Interviewer: The target is a restriction endonuclease from Candidatus Bathyarchaeota archaeon, possibly just one domain of it.

Target sequence: MSIEPLREVICKLGEKLGFEVEREVPASTSAWVDVVWFDKRFRFPKPKSTETLLRVPKLPVVGFEIEYKTATNPKHVKGSIANLDDLGASMGVLVLGKENLNALRKYAQIHQEKGDDELWEILLEKVRLWVNEAHPKTRMVIMIEDEVREWAKRENVE

Starting minibinder: SKRESLLFQFGNVALELMAEAQTEDFVNLYGNLARRALEHLEDPEERRTIEESLAAVREAFDRR

Structure prediction before any mutation:
């Protein structure tokens, strides 16, 4: 059975919840945020042009960075948090893909017999530490792929 | 049946944003976001806590 890509699930969820949704939103001149849920009600006048603000400015409410399989690397996690901070949405969400469990299992033999829930707790403990070390100004939430898909299913968009 | 739901954490952040909101438009935005994240919680105590929090935050805003 083919499964819809996680990024597209997040987009459909945002649309169902009444947001305007965009993919690959510039956060800086060199970085993009995977998905942003914008408030439909607000359109700001275009600021004086810069490379990152060439489209109609909109009010970002939730930004999503997806770590598909590299959330065991603190540089990737902290980079995602920095991108979410640069975006400046009301909330930043770091979504951890389920392929990260495969990475944990391959990282050490002792993880191969652990169930998915235990591996998630191990990964989440590390990721929470690294998010805190990044000292973000934006409120940050960590979510895992299965909870995002469960929410989308409850909303009838998956 | 499992650790505290990460969606519950998302909803609580939305409630915090709602509590800080300066206009009714943002109170409604964050309140609706929190409600939509949390309306399907199966744990009755978590659901009651969220509904009580939504009501309390709205009531506090109305008193301003």
């Amino acid at each position: 059975m083919s499964i819809e890509p996680l990024r597209e699930v997040i987009c459909k969820l945002g649309e169902k919840l009444g947001f305007e949704v965009e993919r690959e939103v510039p956060a800086s001149t060199s970085a993009w945020v995977d998905v942003v849920w914008f408030d439909k009600r607000f359109r700001f006048p275009k600021p004086k042009s810069t490379e990152t603000l060439l489209r109609v400015p909109k009010l970002p409410v939730v930004g999503f960075e997806i770590e598909y399989k590299t959330a065991t690397n603190p540089k990737h996690v902290k980079g995602s948090i920095a991108n979410l901070d640069d975006l400046g949405a009301s909330m930043g969400v770091l979504v951890l893909g389920k392929e990260n469990l495969n990475a944990l299992r391959k990282y050490a033999q002792i993880h191969q017999e652990k169930g998915d829930d235990e591996l998630w707790e191990i990964l989440l403990e590390k990721v929470r530490l690294w998010v805190n070390e990044a000292h973000p100004k934006t409120r940050m939430v960590i979510m895992i792929e299965d909870e995002v898909r469960e929410w989308a299913k409850r909303e009838n968009v998956e | 049946s499992k650790r505290e739901s990460l969606l519950f954490q998302f909803g609580n952040v939305a409630l915090e944003l709602m509590a800080e909101a300066q206009t009714e438009d943002f109170v409604n935005l964050y309140g609706n976001l929190a409600r939509r994240a949390l309306e399907h919680l199966e744990d009755p105590e978590e659901r009651r806590t969220i509904e009580e929090s939504l009501a309390a935050v709205r009531e506090a805003f109305d008193r301003r």

Designer: Every structure here is predicted, and every effect comes from a model's assessment of the interface, not from measurement.

Interviewer: The first trial is L29F. What does that leucine touch, and how does the replacement fare?

Designer: Binder L29, in helix 2, rests against target F19 and V61. With phenylalanine, the modelled interaction gets far weaker. The ring keeps F19 but loses V61, and even binder L6, on the other helix, loses contacts. The extra bulk may shift how the binder sits.

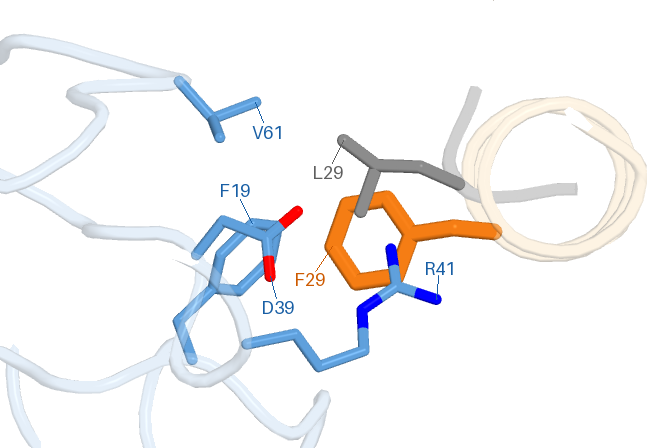
Binder L29F near target F19 and V61, with the old side chain gray, the new one orange and target residues blue. Here and below, any dashes link polar atoms that lie close in one sampled model; the text follows the consensus of the predictions, so the two can differ.

Interviewer: Back on the starting design, what about L7H/V13Y?

Designer: In helix 1, binder L7 touches target W151, while V13 meets target M91, R139 and V141. Computed binding goes down sharply, and the binder has no reliable placement. Histidine may suit the tryptophan less than leucine does, or tyrosine may crowd its site; their effects cannot be separated.

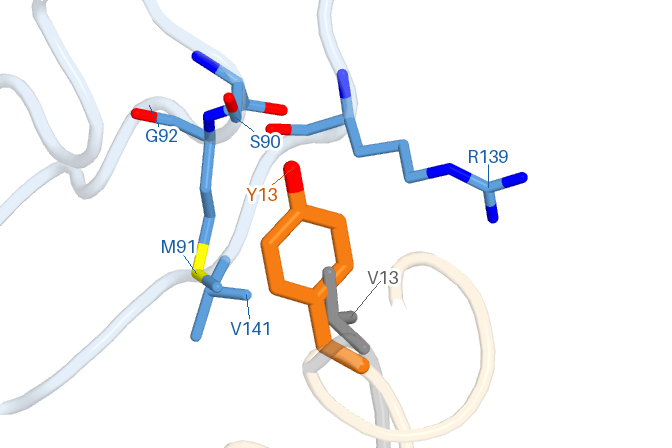
Binder V13Y laid onto the earlier design's pose, beside target M91, R139 and V141.

Interviewer: What does E16M do?

Designer: Binder E16, in helix 1, forms a salt bridge with target R139. The replacement is predicted to diminish binding. Methionine lies against the arginine, but that neutral contact probably cannot make up for the lost charge pairing.

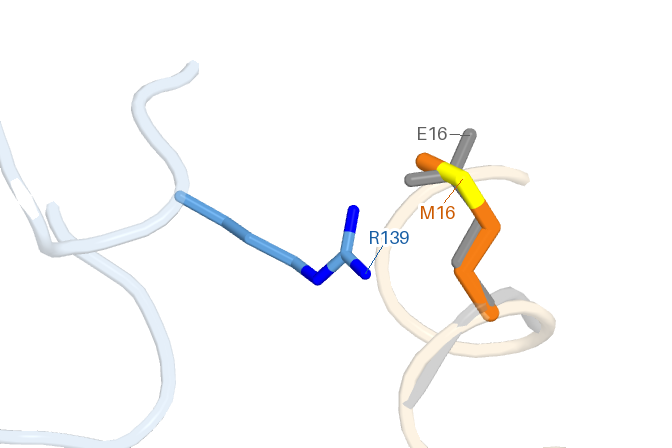
Binder E16M beside target R139.

Interviewer: And E4P/L6S?

Designer: Binder E4 is a loop residue with no lasting target contact. L6, in helix 1, touches target L124, M143, I144 and E147, with a backbone hydrogen bond to E147. This pair is superior by the score and becomes the incumbent. Serine retains M143, E147 and that backbone bond, and adds hydrogen bonds to E147 and the backbone of I144. A small hydroxyl plausibly suits these polar groups better than leucine. Proline makes no steady contact but might stiffen the start of the helix, so neither replacement gets sole credit.

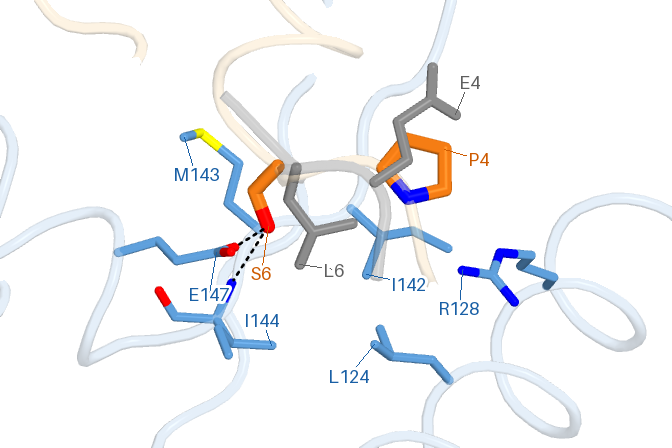
Binder L6S and E4P, with target M143, I144 and E147.

Interviewer: With E4P/L6S carried forward, how does L29I/H40R compare?

Designer: In the incumbent, binder L29 touches target D39 and V61. H40, further along helix 2, meets target W151, R154 and E155. Computed binding is essentially unchanged, so the incumbent stays. Both new residues keep those partners, and arginine turns a hydrogen bond with E155 into a salt bridge. Both seem tolerated, though opposing effects could cancel.

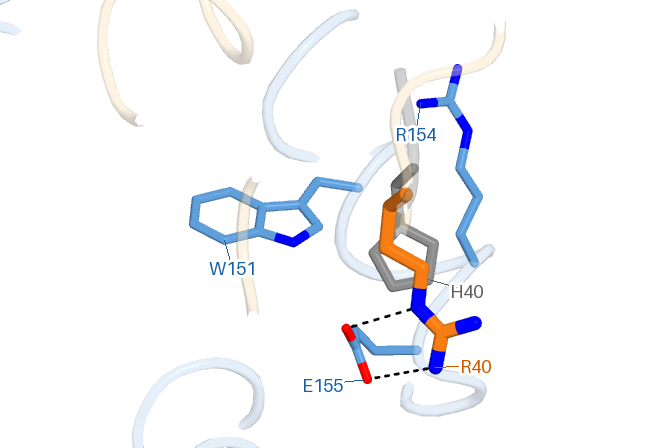
Binder H40R beside target W151, R154 and E155.

Interviewer: What happens with Y30D?

Designer: Binder Y30, in helix 2, leans on target S90 and hydrogen bonds to it. The modelled interaction gets much weaker, with no dependable pose. Aspartate probably lacks the reach and packing surface of tyrosine, and its charge may be costly to bury.

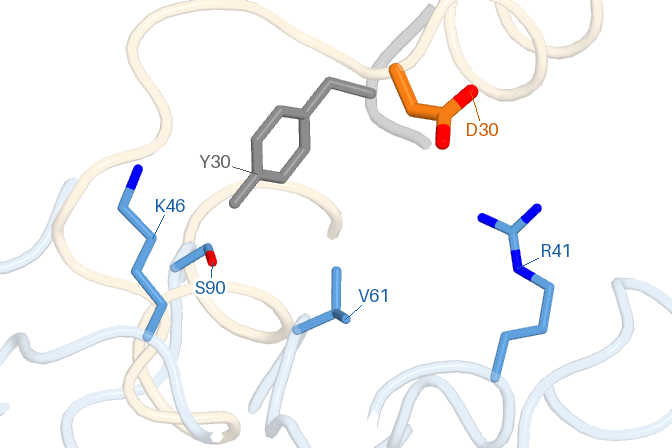
Binder Y30D laid onto the earlier design's pose, near target V61 and S90.

Interviewer: How about L17R/A37D?

Designer: Binder L17, in helix 1, covers target S90, M91 and R139, while A37, in helix 2, only grazes target W151. The pair is far inferior by the score, and its placement is uncertain. Arginine could repel R139, and aspartate could be unfavorable beside the tryptophan ring; either might be responsible.

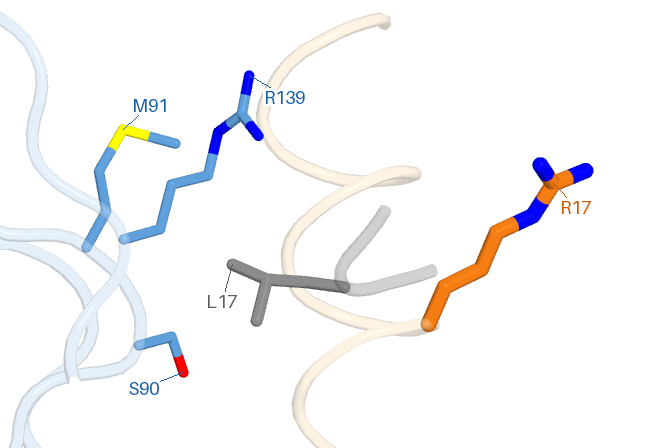
Binder L17R beside target S90, M91 and R139.

Interviewer: What does L29P give?

Designer: It removes the binder leucine lying against target D39 and V61, and computed binding goes down steeply. Proline touches target R41 instead, and binder R3 loses its salt bridge to target E121. Proline cannot donate a backbone hydrogen bond, so it may distort helix 2 as well as reduce packing.

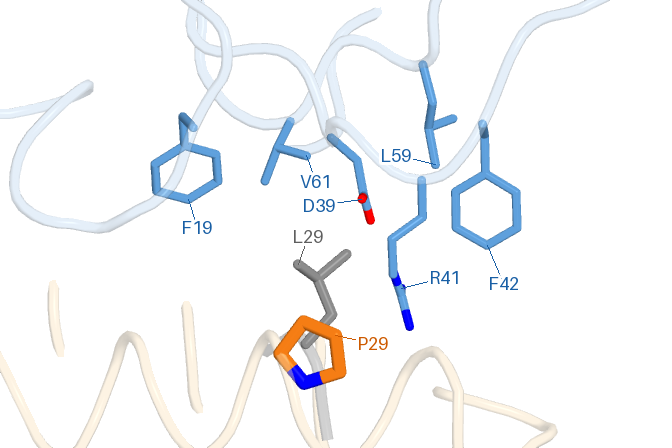
Binder L29P near target D39, R41 and V61.

Interviewer: And L33V?

Designer: Binder L33, in helix 2, sits against target F19. Valine is predicted to diminish binding greatly. It still touches F19, so the contacts do not explain the drop. Its shorter reach or lower preference for helices might matter.

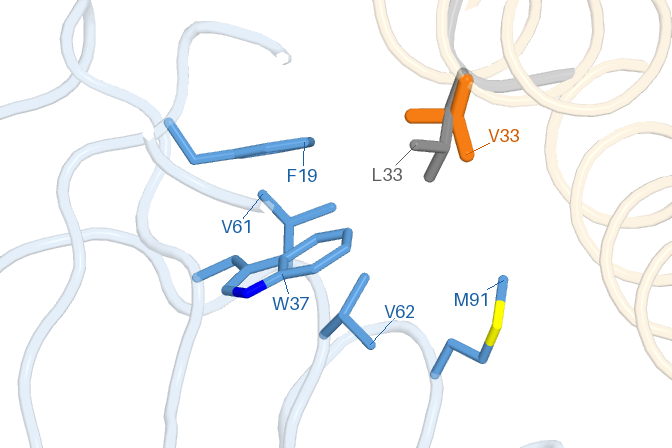
Binder L33V near target F19, W37 and V61.

Interviewer: What comes of Q9I/L29Y?

Designer: Binder Q9, in helix 1, brushes target R128 and V141, and L29 meets target D39 and V61. The modelled interaction becomes far weaker, and no clear pose emerges. Given L29F, I suspect an aromatic ring fits poorly at position 29, although Q9I could contribute.

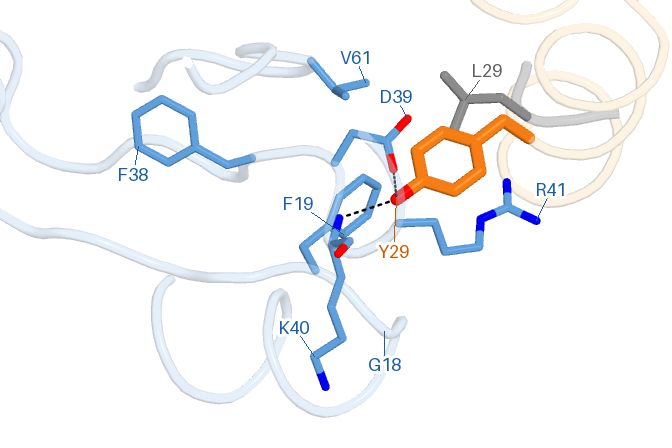
Binder L29Y near target F19, D39 and V61.

Interviewer: How does L33F fare?

Designer: It replaces the binder leucine next to target F19 and is markedly inferior by the score. The model cannot place this variant with confidence. Since the smaller valine also does badly, the site appears to select for leucine's shape beyond mere hydrophobicity.

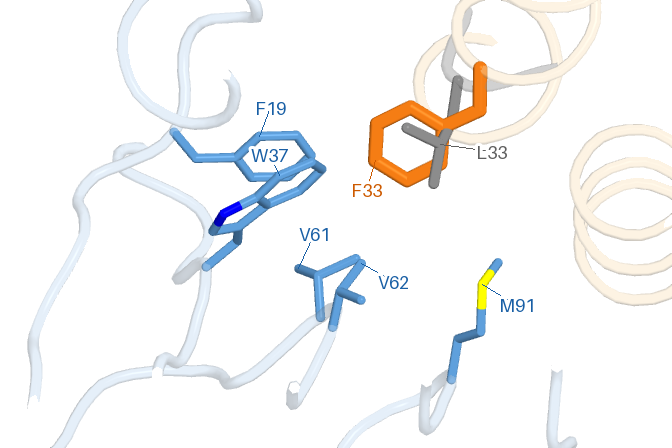
Binder L33F near target F19, W37 and V61.

Interviewer: What about Q9I/E20H?

Designer: Binder Q9 hardly reaches target R128 and V141, while E20, also in helix 1, makes a salt bridge with target R139. Computed binding goes down. Isoleucine settles against V141, but histidine finds no steady partner, and packing is lost elsewhere, including between binder L17 and R139. Losing the salt bridge is a plausible cause, though it is not isolated here.

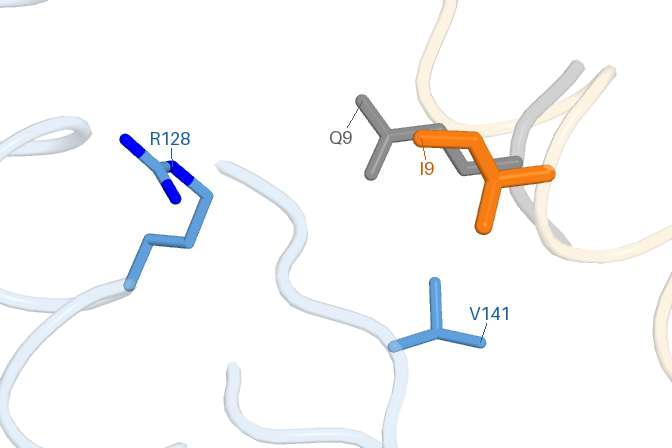
Binder Q9I beside target R128 and V141.

Interviewer: What is the effect of S6F?

Designer: Binder S6 touches target M143 and hydrogen bonds to target E147 and the I144 backbone. With phenylalanine, the modelled interaction gets much weaker. The ring contacts target M143, E147 and W151, but those hydrogen bonds vanish, as does the salt bridge from binder R3 to target E121. Added nonpolar surface apparently cannot substitute for serine's close polar fit.

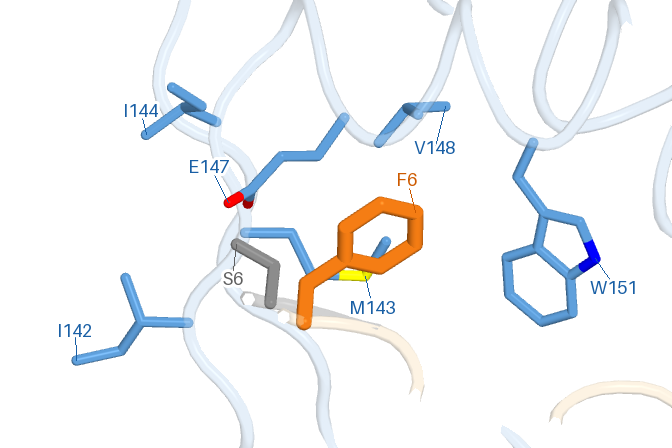
Binder S6F near target M143, I144, E147 and W151.

Interviewer: And F10K/Y30S?

Designer: Binder F10, in helix 1, nestles among target V62, M91, V93 and W151, and Y30 hydrogen bonds to target S90. The pair is predicted to diminish binding severely, leaving no trustworthy pose. Lysine would bring charge into a hydrophobic pocket, and serine may fall short of S90. Either could account for the loss.

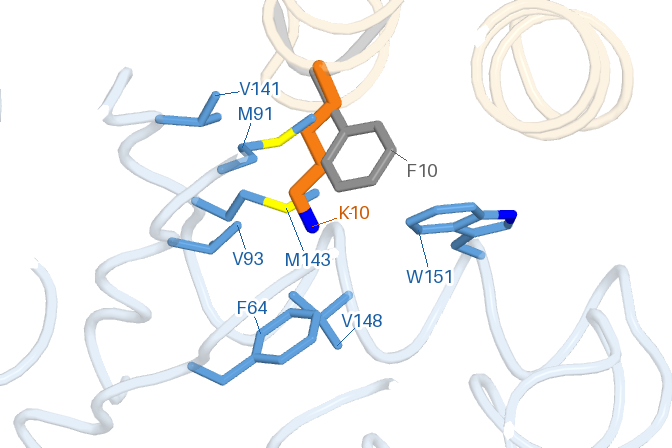
Binder F10K laid onto the earlier design's pose, among target M91, V93 and W151.

Interviewer: How does F10Y/L17Y compare?

Designer: Binder F10 occupies that same pocket, and binder L17 lies across target S90, M91 and R139. Computed binding goes far down, and the arrangement of the complex is uncertain. A buried hydroxyl at position 10 may lack a partner, while a ring at position 17 may be too bulky.

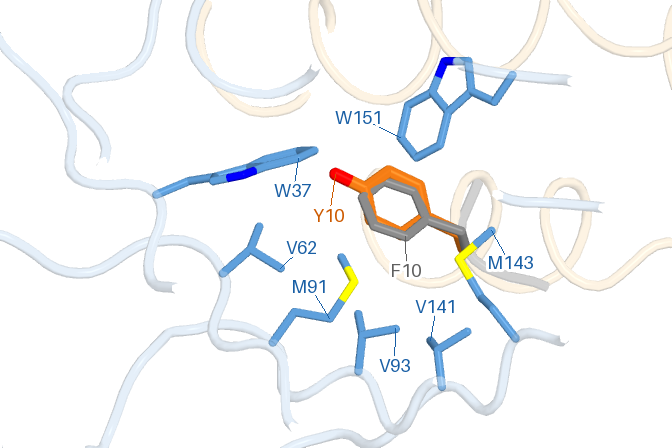
Binder F10Y among target V62, M91, V93 and W151.

Interviewer: What happens with V13A?

Designer: Binder V13 contacts target M91, R139 and V141. Alanine is predicted to boost binding and joins E4P/L6S in the incumbent. It keeps M91 and R139 and gives up V141, so new contacts do not explain the gain. Alanine favors helices more than valine does, and its small size may let helix 1 sit more comfortably.

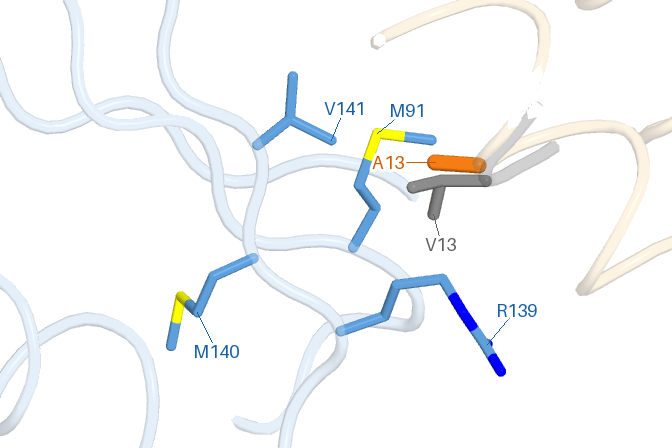
Binder V13A beside target M91, R139 and V141.

Interviewer: On that incumbent, what does S6Y/A13W do?

Designer: Binder S6 makes its hydrogen bonds to target I144 and E147, and A13 touches target M91 and R139. This variant is far inferior by the score and has no convincing placement. Crowding at either site seems likely, consistent with the earlier trials that put aromatic rings at these positions.

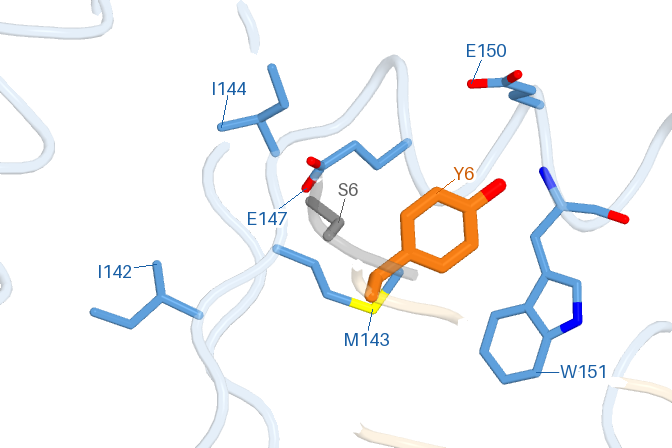
Binder S6Y near target M143, I144 and E147.

Interviewer: What about F10Y/E16L?

Designer: Binder F10 now touches target V62, M91, V93, M143 and W151, and E16 pairs with target R139. The modelled interaction gets far weaker. Tyrosine loses V62 and V93, while leucine touches R139 without a salt bridge. Binder D25 also loses its backbone hydrogen bond to target R41. E16M suggests the missing charge matters, and the hydroxyl may add a penalty by displacing the ring.

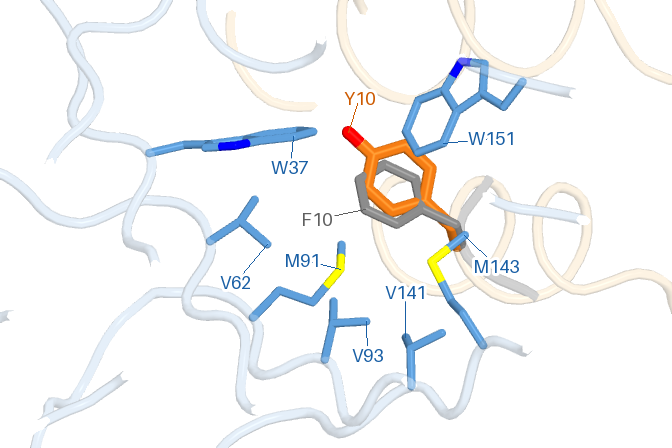
Binder F10Y among target V62, V93, M143 and W151.

Interviewer: And A14F?

Designer: Binder A14, in helix 1, makes only glancing contact with target M91. Computed binding goes down heavily, with no well-defined pose. There is probably too little room for a ring, so a light contact need not signal an empty pocket.

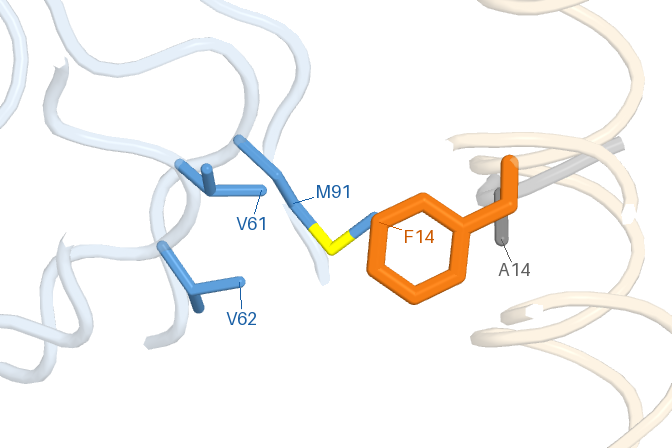
Binder A14F near target V61, V62 and M91.

Interviewer: Which design comes out best overall?

Designer: The one carrying E4P/L6S/V13A. It is far superior to the start by the score, and its interface is predicted with confidence.

Final sequence: SKRPSSLFQFGNAALELMAEAQTEDFVNLYGNLARRALEHLEDPEERRTIEESLAAVREAFDRR

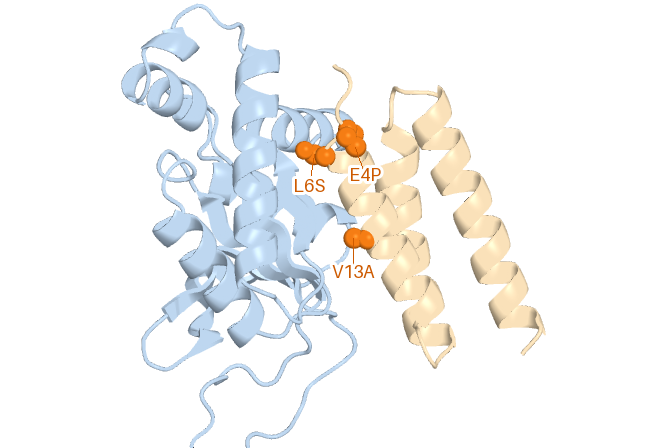
The whole final complex, with the target pale blue, the binder pale orange and side chains that differ from the start as orange spheres.

Interviewer: So what does this target want from a binder?

Designer: On binder helix 1, the predictions favor phenylalanine at position 10, in the hydrophobic pocket around target M91, V93 and W151, flanked by leucines at 7 and 17. They favor small residues nearby: serine at 6 to hydrogen bond with target I144 and E147, seen together with proline at 4, and alanines at 13 and 14. Glutamates at 16 and 20 complement target R139.

On helix 2, they favor leucine, or perhaps isoleucine, at 29 against target V61, tyrosine at 30 reaching target S90, and leucine at 33 against target F19. Position 40 appears to accept histidine or arginine. Binder D25, F26 and R36 also contact the target, but no trial probes them.

The predictions argue against aromatic bulk at 6, 13, 14, 29 or 33, proline at 29, shorter side chains at 30 or 33, charges or hydroxyls in the hydrophobic center, and removing the acids that face target R139.